Q: What is the target?

A: It is an EthD domain-containing protein from Sphingomonas, possibly one domain of a longer chain.

Q: The target sequence is: MIVVSVMYGPDARFDEDYYLATHMPLVRERWHGLLSDARVLKGLPAPDGAKPAYQIMAELTFPSPAELQQAMGGPHAAEIMADIANFTDARPVMQVSSLID

The starting design, an 80-residue minibinder, is: SLEKLKEFLTIFFFALFRVALLLKESNGDKEAIEISKKYTKSAVKNFHKYLSKFYGPEEAKKIVKEKFKEAEEEFKKANQ

Computed backbone of the complex, before any changes:
């Protein structure tokens, strides 16, 4: 399993309603058959009240690197990336990870 | 905005190079390398097509080429 983490810093505008009602449904629909899971995590403050490193994190799970390459090289990636500006001013941080358990 | 899309292209291409490296390290297979080249070319073509709707084909080509080169340079530094 390959997980793509897309993370948004705590200091930028983030429209959670648009993200959950429009952006994530778009992602799930356009990459249907390629994604095995898609989850959204909201960052919580640290015990000392510090802002989390990321206010929102998406975890996009693919069965293998092949499905991820098909998604990234497919006809929908540009539309999905273009939609980011509709919910945030943050420059997203992307990390590709392997599931190891 | 489309200006934000231009900023995000570098991030996208960097991630694409990361996936290609992961496949190479996992398999080292000639077929896996050719598949990675295929999807990289397809991604470039798809972003060019999308941006051409808004900037025209020549400016869209310039943008994609610039961001691809920028990501390639950043990736090389990160994986020295």
């Amino acid at each position: 399993m390959i997980v793509v983490s897309v993370m948004y810093g705590p200091d930028a505008r983030f429209d959670e309603d648009y993200y959950l009602a429009t952006h994530m449904p778009l992602v799930r629909e356009r990459w249907h058959g390629l994604l095995s899971d898609a989850r959204v995590l909201k960052g919580l403050p640290a015990p000392d009240g510090a802002k989390p490193a990321y206010q929102i994190m998406a975890e996009l799970t693919f069965p293998s690197p092949a499905e991820l390459q098909q998604a990234m090289g497919g006809p929908h990636a540009a539309e999905i990336m273009a939609d980011i500006a509709n919910f945030t001013d943050a420059r997203p941080v992307m990390q590709v990870s392997s599931l190891i358990d | 905005s489309l200006e934000k899309l231009k900023e995000f292209l570098t991030i996208f291409f960097f991630a694409l190079f990361r996936v290609a490296l992961l496949l190479k390290e996992s398999n080292g297979d000639k077929e896996a390398i050719e598949i990675s080249k295929k999807y990289t070319k397809s991604a470039v073509k798809n972003f060019h097509k999308y941006l051409s709707k808004f900037y025209g084909p020549e400016e869209a080509k310039k943008i994609v080429k610039e961001k691809f080169k920028e990501a390639e340079e950043e990736f090389k530094k990160a994986n020295q």

Where do they meet?

A: The binder's first two helices cover a helical stretch of the target from Pro65 to Ala85, along with the loop and strand running on to Val96. All structures and outcomes here are computed predictions, not measurements.

Q: What does p.Arg18Trp do? The binder's Arg18, in helix 1, rests against the target's Val96.

A: It is predicted to be deleterious. Tryptophan finds no lasting contact with the target, perhaps because its rigid ring cannot follow the path of the flexible arginine.

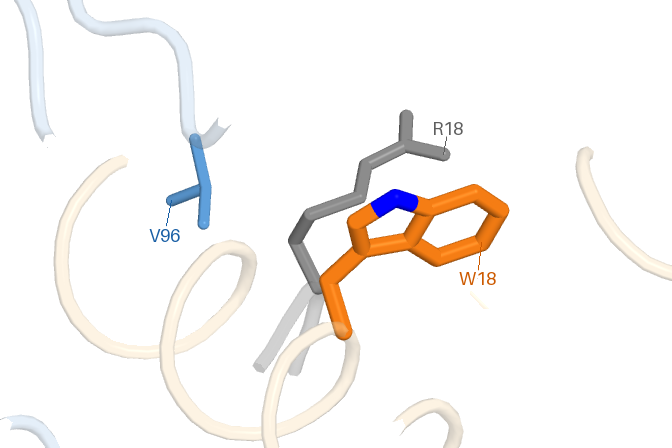
Replacement p.Arg18Trp near Val96, with the old side chain gray, the new one orange and target residues blue. Here and below, any dashes link polar atoms that lie close in one sampled model; the text counts only contacts that most of the models share.

Q: And p.Ile11Asp? Ile11, also in helix 1, lies against the target's Arg91, Pro92 and Met94.

A: This mutant is predicted to bind far more tightly and becomes the working design. Asp11 forms a salt bridge with Arg91, and the binder's Leu23 gains contact with the target's Ala66. Pairing with the arginine's positive charge is probably worth more than the hydrophobic contact given up.

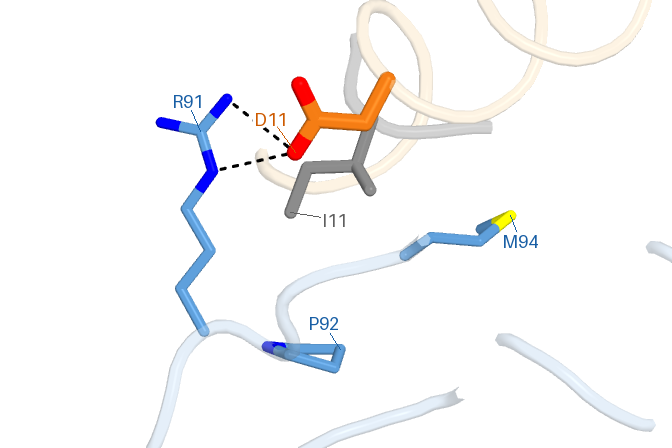
Replacement p.Ile11Asp with the target's Arg91, Pro92 and Met94.

Q: What about p.Asp11Ile/p.Ile35Val? Asp11 pairs with Arg91, while Ile35 in helix 2 only grazes the target's Gln69.

A: The prediction is weaker binding, so Asp11 stays. Ile11 regains its old neighbors, Leu23 loses Ala66, and Val35 remains marginal. Given the previous mutant, the missing salt bridge is the likely cause.

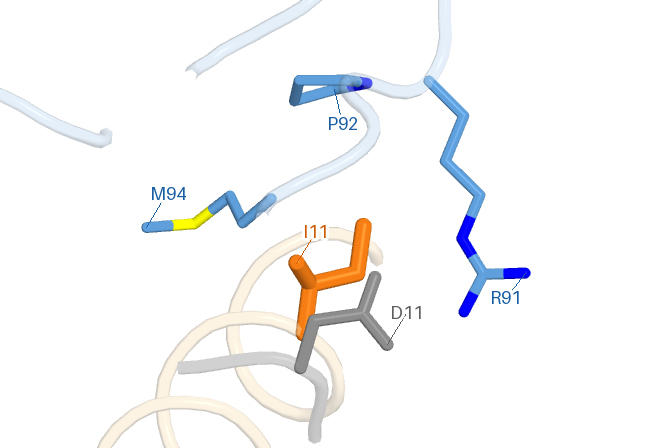
Replacement p.Asp11Ile with the target's Arg91, Pro92 and Met94.

Q: How does p.Ala15Tyr/p.Ile35His fare? Ala15 in helix 1 hardly reaches the target's Met72, Met94 and Val96, and Ile35 skims Gln69.

A: The pair is predicted to be neutral and is not kept. Tyr15 lies along the target's strand at Met94, Gln95 and Val96, while His35 stays peripheral. There seems to be room for a ring at 15, though the added contact brings no evident gain.

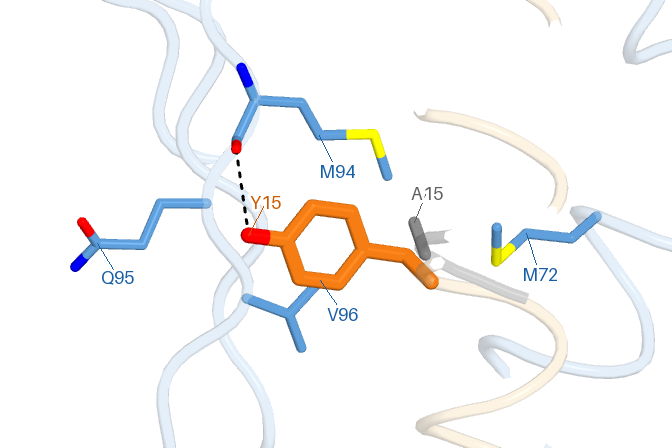
Replacement p.Ala15Tyr with the target's Met72, Met94, Gln95 and Val96.

Q: What happens with p.Phe12Leu? Phe12 in helix 1 sits against the target's Met72, Ala77 and Met81.

A: Predicted binding is much weaker. Leu12 holds only Met81, and Leu23 loses Ala66 and Gln69. Methionines fit well around aromatic rings, and leucine is probably too small to span this patch.

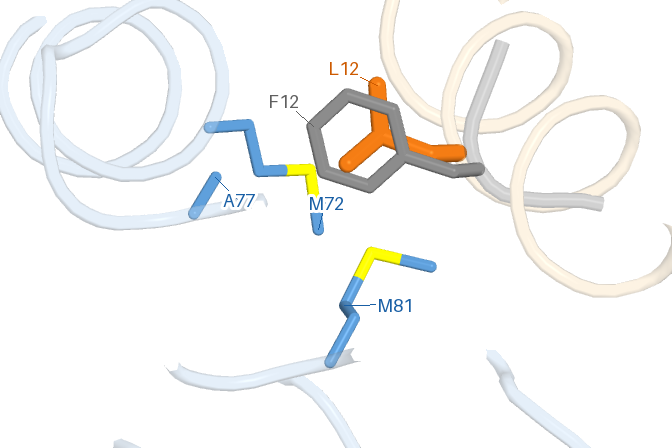
Replacement p.Phe12Leu with the target's Met72, Ala77 and Met81.

Q: And p.Ala20Asn, where the alanine in helix 1 just brushes the target's Gln69?

A: It is predicted to be beneficial and joins Asp11 in the working design. Asn20 hydrogen-bonds to Gln69. Its amide offers a polar partner that a methyl group cannot, which likely explains the gain.

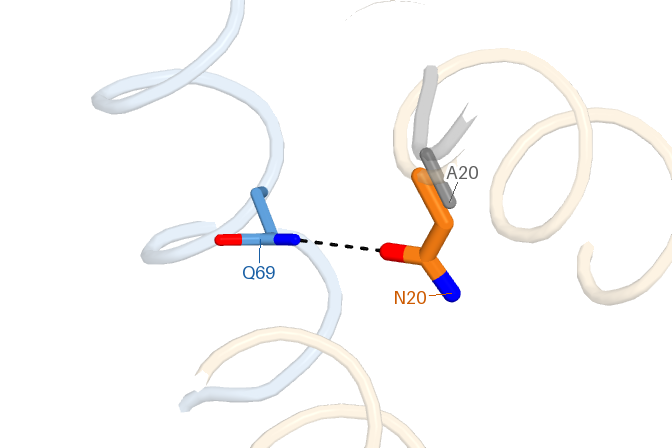
Replacement p.Ala20Asn with the target's Gln69.

Q: Glu7 in helix 1 has only a glancing contact with the target's Arg91. What does p.Glu7Gln do?

A: Predicted binding is essentially unchanged, so Glu7 stays. Gln7 settles against Arg91. Losing the charge may cost little because Asp11 already pairs with that arginine.

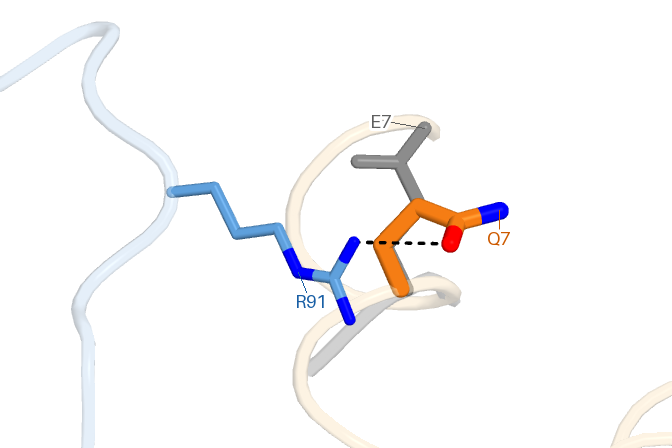
Replacement p.Glu7Gln with the target's Arg91.

Q: What about p.Glu7Ile, at that same loose contact with Arg91?

A: This too is predicted to be neutral and is set aside. Ile7 leans on Arg91, and the binder's Lys4 gains a salt bridge with the target's Asp89. Why these contacts bring no benefit is unclear.

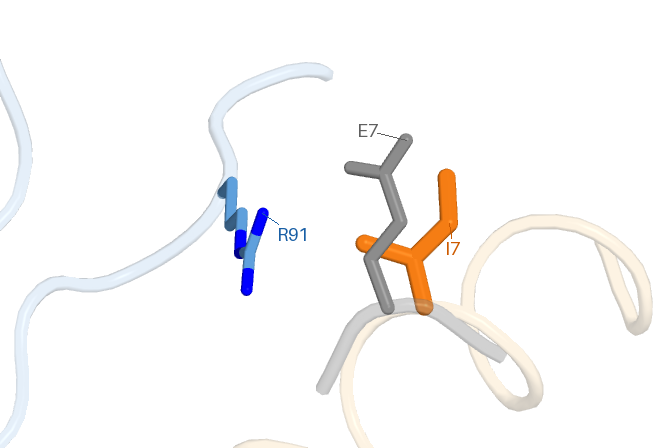
Replacement p.Glu7Ile with the target's Arg91.

Q: How does p.Tyr39Trp fare? Tyr39 in helix 2 covers the target's Gln69, Gln70 and Gly73.

A: It makes no appreciable difference to predicted binding, and tyrosine remains. Trp39 covers the same residues, suggesting that this surface accepts either ring.

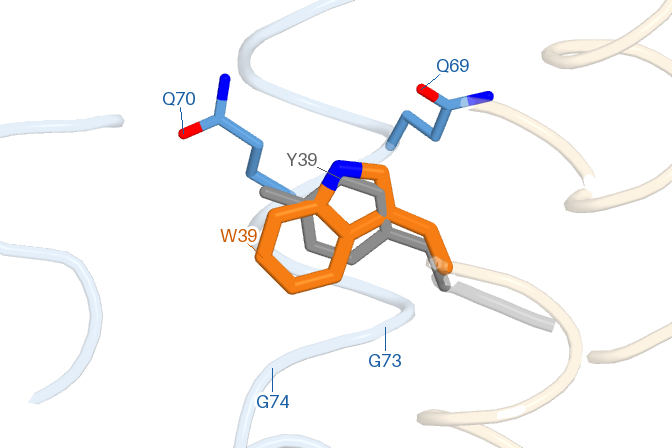
Replacement p.Tyr39Trp with the target's Gln69, Gln70, Gly73 and Gly74.

Q: And p.Phe8Lys? Phe8 in helix 1 now contacts the target's Met81, Ile84, Arg91 and Pro92.

A: The mutant is predicted to bind more weakly. Lys8 keeps Met81, Ile84 and Pro92 but loses Arg91. A positive charge probably sits poorly on a hydrophobic patch beside an arginine.

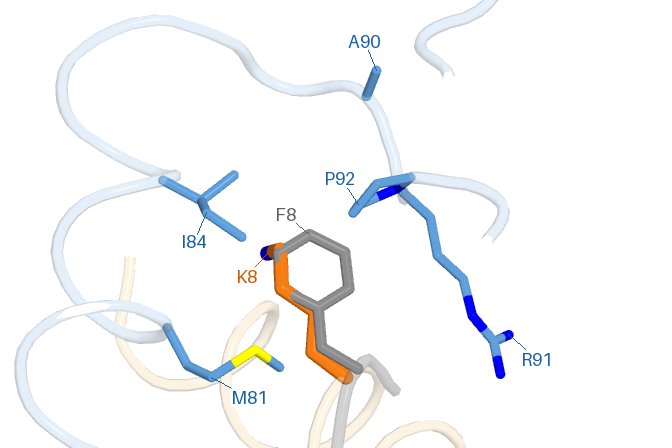
Replacement p.Phe8Lys with the target's Met81, Ile84, Ala90, Arg91 and Pro92.

Q: What does p.Glu7Thr do, with the glutamate again at the fringe of Arg91?

A: The predicted effect is neutral, and it is not adopted. Thr7 touches Arg91, as glutamine and isoleucine do. This position appears largely indifferent to side-chain chemistry.

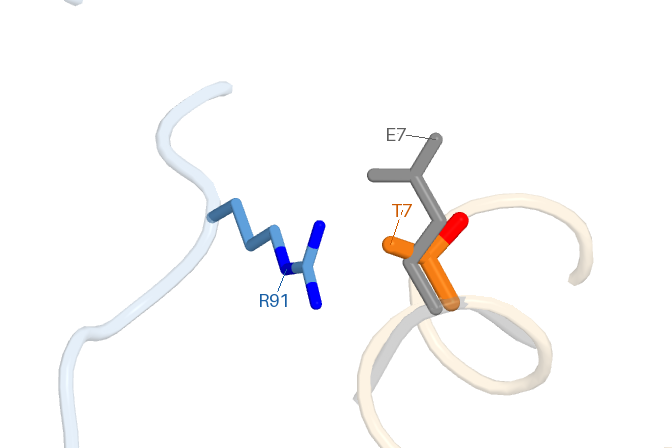
Replacement p.Glu7Thr with the target's Arg91.

Q: What about p.Ser1Asp? Ser1, at the binder's tip, scarcely meets the target's Ala85.

A: Predicted binding stays about level, so serine remains. Asp1 is just as peripheral, while the binder's Phe8 trades Arg91 for Met94. The chain end probably contributes little.

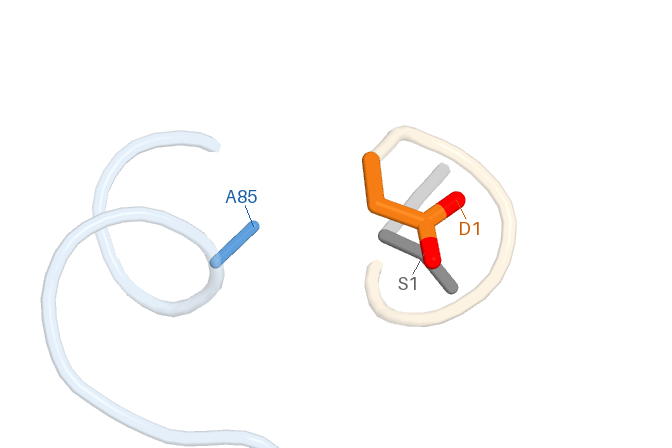
Replacement p.Ser1Asp with the target's Ala85.

Q: What happens with p.Phe8Leu/p.Asp11His? Phe8 contacts Met81, Ile84, Arg91 and Pro92, and Asp11 bridges to Arg91.

A: Together they are predicted to be neutral, and the working design stands. Leu8 keeps Met81 and Pro92, His11 rests on Arg91 without a salt bridge, and Lys4 gains a hydrogen bond to the backbone of the target's Ala90. Gains and losses may cancel, but the two effects cannot be separated.

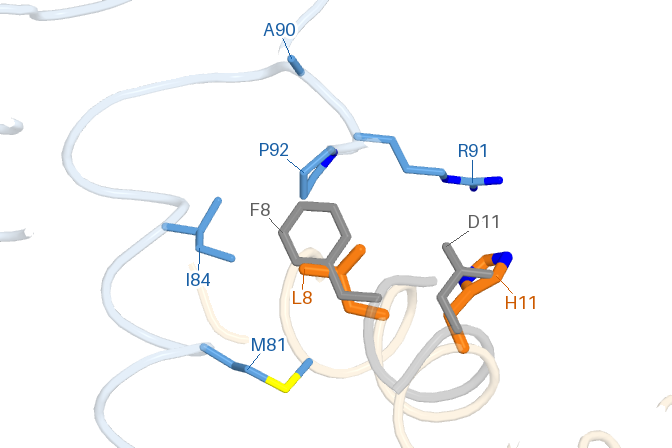
Replacements p.Phe8Leu/p.Asp11His with the target's Met81, Ile84, Ala90, Arg91 and Pro92.

Q: And p.Phe8Leu/p.Lys61Leu? Phe8 has those same neighbors, while Lys61 in helix 3 has no stable contact with the target.

A: Tighter binding is predicted, and both replacements enter the working design. Leu8 retains all of phenylalanine's partners, Lys4 again bonds to the Ala90 backbone, and Leu61 stays off the interface. Leucine at 8 may let helix 1 settle against the target's loop, but Leu61 could act through the binder's fold, so neither earns the credit alone.

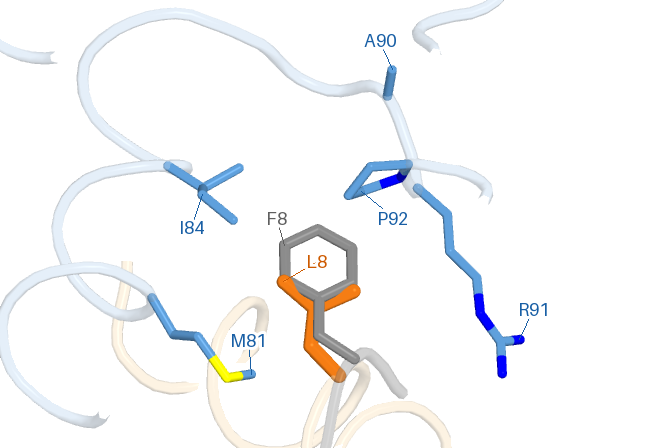
Replacement p.Phe8Leu with the target's Met81, Ile84, Ala90, Arg91 and Pro92.

Q: How does p.Phe12Val fare? Phe12 still spans Met72, Ala77 and Met81.

A: It is predicted to be strongly deleterious. Val12 touches both methionines but misses Ala77. Helix 1 gains some contacts elsewhere, but Leu8 loses Ile84 and Arg91, and Lys4 loses its bond to Ala90. As with leucine, a smaller side chain seems to underfill the patch and unsettle the helix.

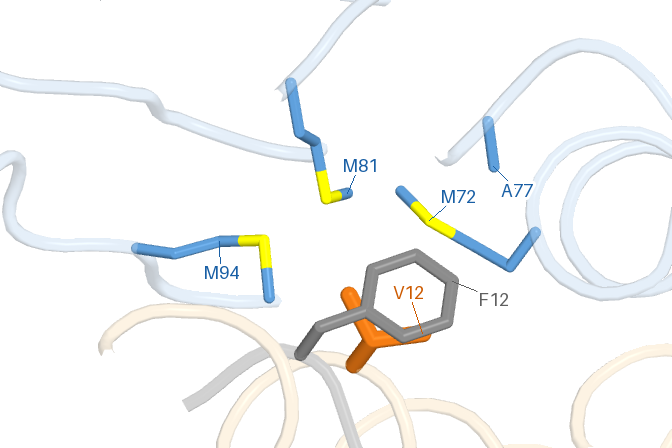
Replacement p.Phe12Val with the target's Met72, Ala77, Met81 and Met94.

Q: What does p.Asp11Phe do to the position that pairs with Arg91?

A: This mutant is predicted to bind more weakly. Phe11 makes no persistent target contact, and Leu8 also loses Arg91. Hydrophobic bulk appears to be a poor substitute for the charge pair.

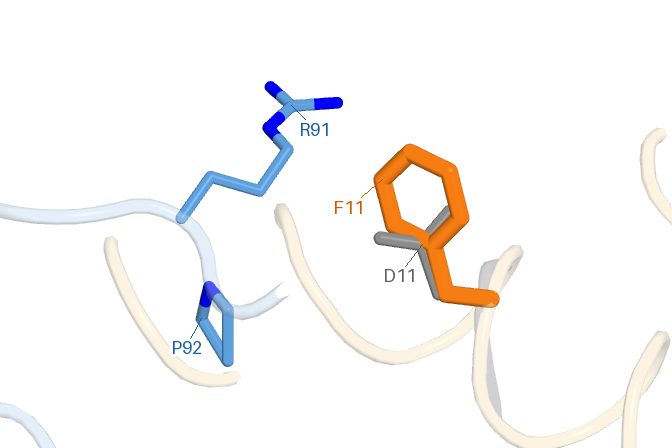
Replacement p.Asp11Phe with the target's Arg91 and Pro92.

Q: What about p.Lys4Arg/p.Asp11Thr? Lys4 in helix 1 lies against the target's Ala85 and Asp89 and hydrogen-bonds to the backbone of Asp89 and Ala90, while Asp11 pairs with Arg91.

A: A large drop in binding is predicted. Arg4 keeps most of lysine's contacts but loses the Asp89 backbone bond, and Thr11 touches Met94 instead of Arg91. The broken salt bridge probably matters, though Arg4 may share the blame.

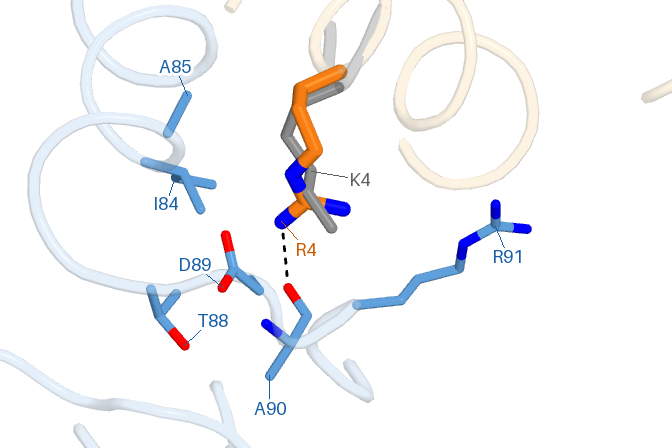
Replacement p.Lys4Arg with the target's Ile84, Ala85, Asp89, Ala90 and Arg91.

Q: And p.Lys4His/p.Ala15Gln? Lys4 holds Ala85, Asp89 and Ala90 as before, and Ala15 now rests on Met94.

A: The combination is predicted to be neutral and is not carried forward. His4 adds contact with Ile84 and keeps the Ala90 bond but loses the one to Asp89. Gln15 touches Met94 and hydrogen-bonds to its backbone, which may offset that loss.

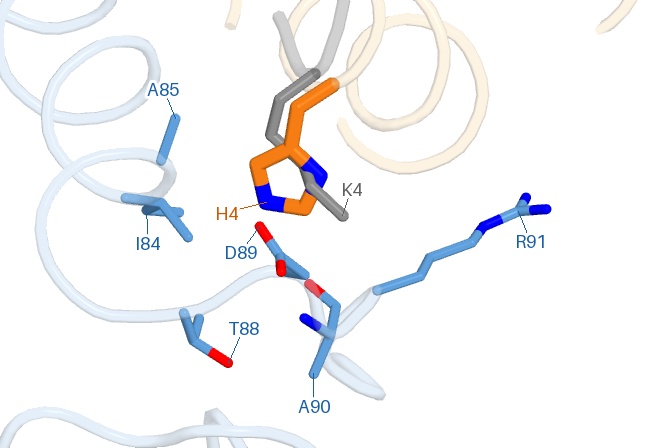
Replacement p.Lys4His with the target's Ile84, Ala85, Asp89, Ala90 and Arg91.

Q: What happens with p.Leu23Phe/p.Tyr39Ile? Leu23 in helix 1 contacts the target's Pro65, Ala66 and Gln69, and Tyr39 covers Gln69, Gln70 and Gly73.

A: Predicted binding hardly moves, so neither is kept. Phe23 has the same partners as leucine, Ile39 lets go of Gly73, and the binder's Val19 loses Pro65. This end of the interface seems to tolerate different hydrophobic shapes.

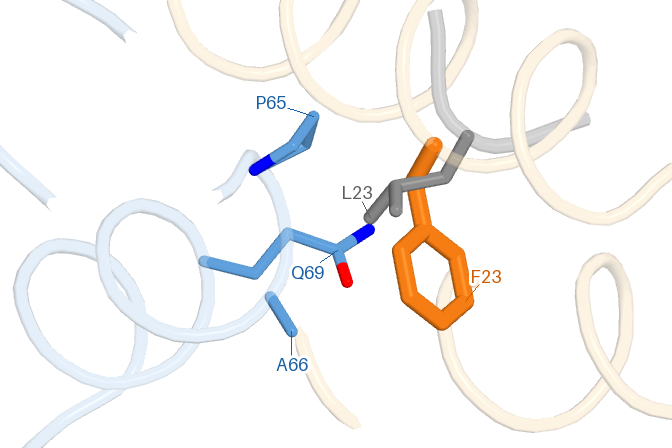
Replacement p.Leu23Phe with the target's Pro65, Ala66 and Gln69.

Q: Which design is best overall?

A: It is the one carrying p.Phe8Leu/p.Ile11Asp/p.Ala20Asn/p.Lys61Leu, predicted to bind far more tightly than the start, with a confidently modelled interface.

Its sequence is: SLEKLKELLTDFFFALFRVNLLLKESNGDKEAIEISKKYTKSAVKNFHKYLSKFYGPEEALKIVKEKFKEAEEEFKKANQ

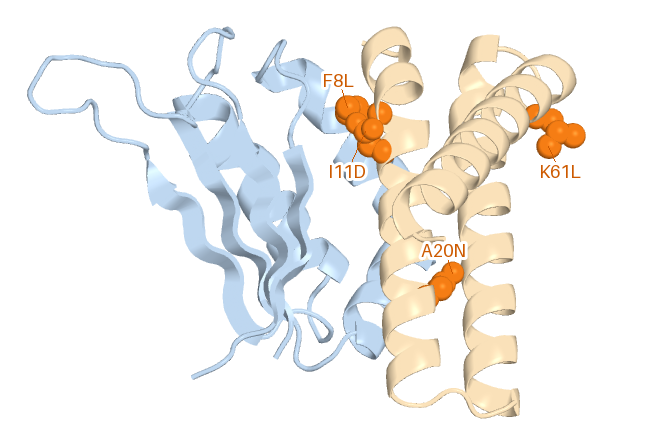
The final complex, with the target pale blue, the binder pale orange and side chains that differ from the start as orange spheres.

Q: What does this target want from a binder?

A: The predictions favor a hydrophobic core flanked by matched polar partners. On the binder, that means phenylalanine at 12 against the target's Met72, Ala77 and Met81, aspartate at 11 opposite Arg91, and asparagine at 20 bonded to Gln69. Position 8 suits a hydrophobic side chain, with leucine favored when accompanied by Leu61.

Lys4 holds the target's loop backbone in the model. Helix 2 adds hydrogen bonds from Ser36, Ser42 and Asn46 and aromatic contacts from Phe47 and Tyr50, though no mutant tests these. Positions 1, 7 and 39 appear tolerant, as do 15, 23 and 35 within paired replacements.

The predictions argue against smaller aliphatic residues at 12, hydrophobic residues in place of Asp11, lysine at 8 and tryptophan at 18. Extra contact alone often changes little, and the chemistry of each side chain appears to matter more.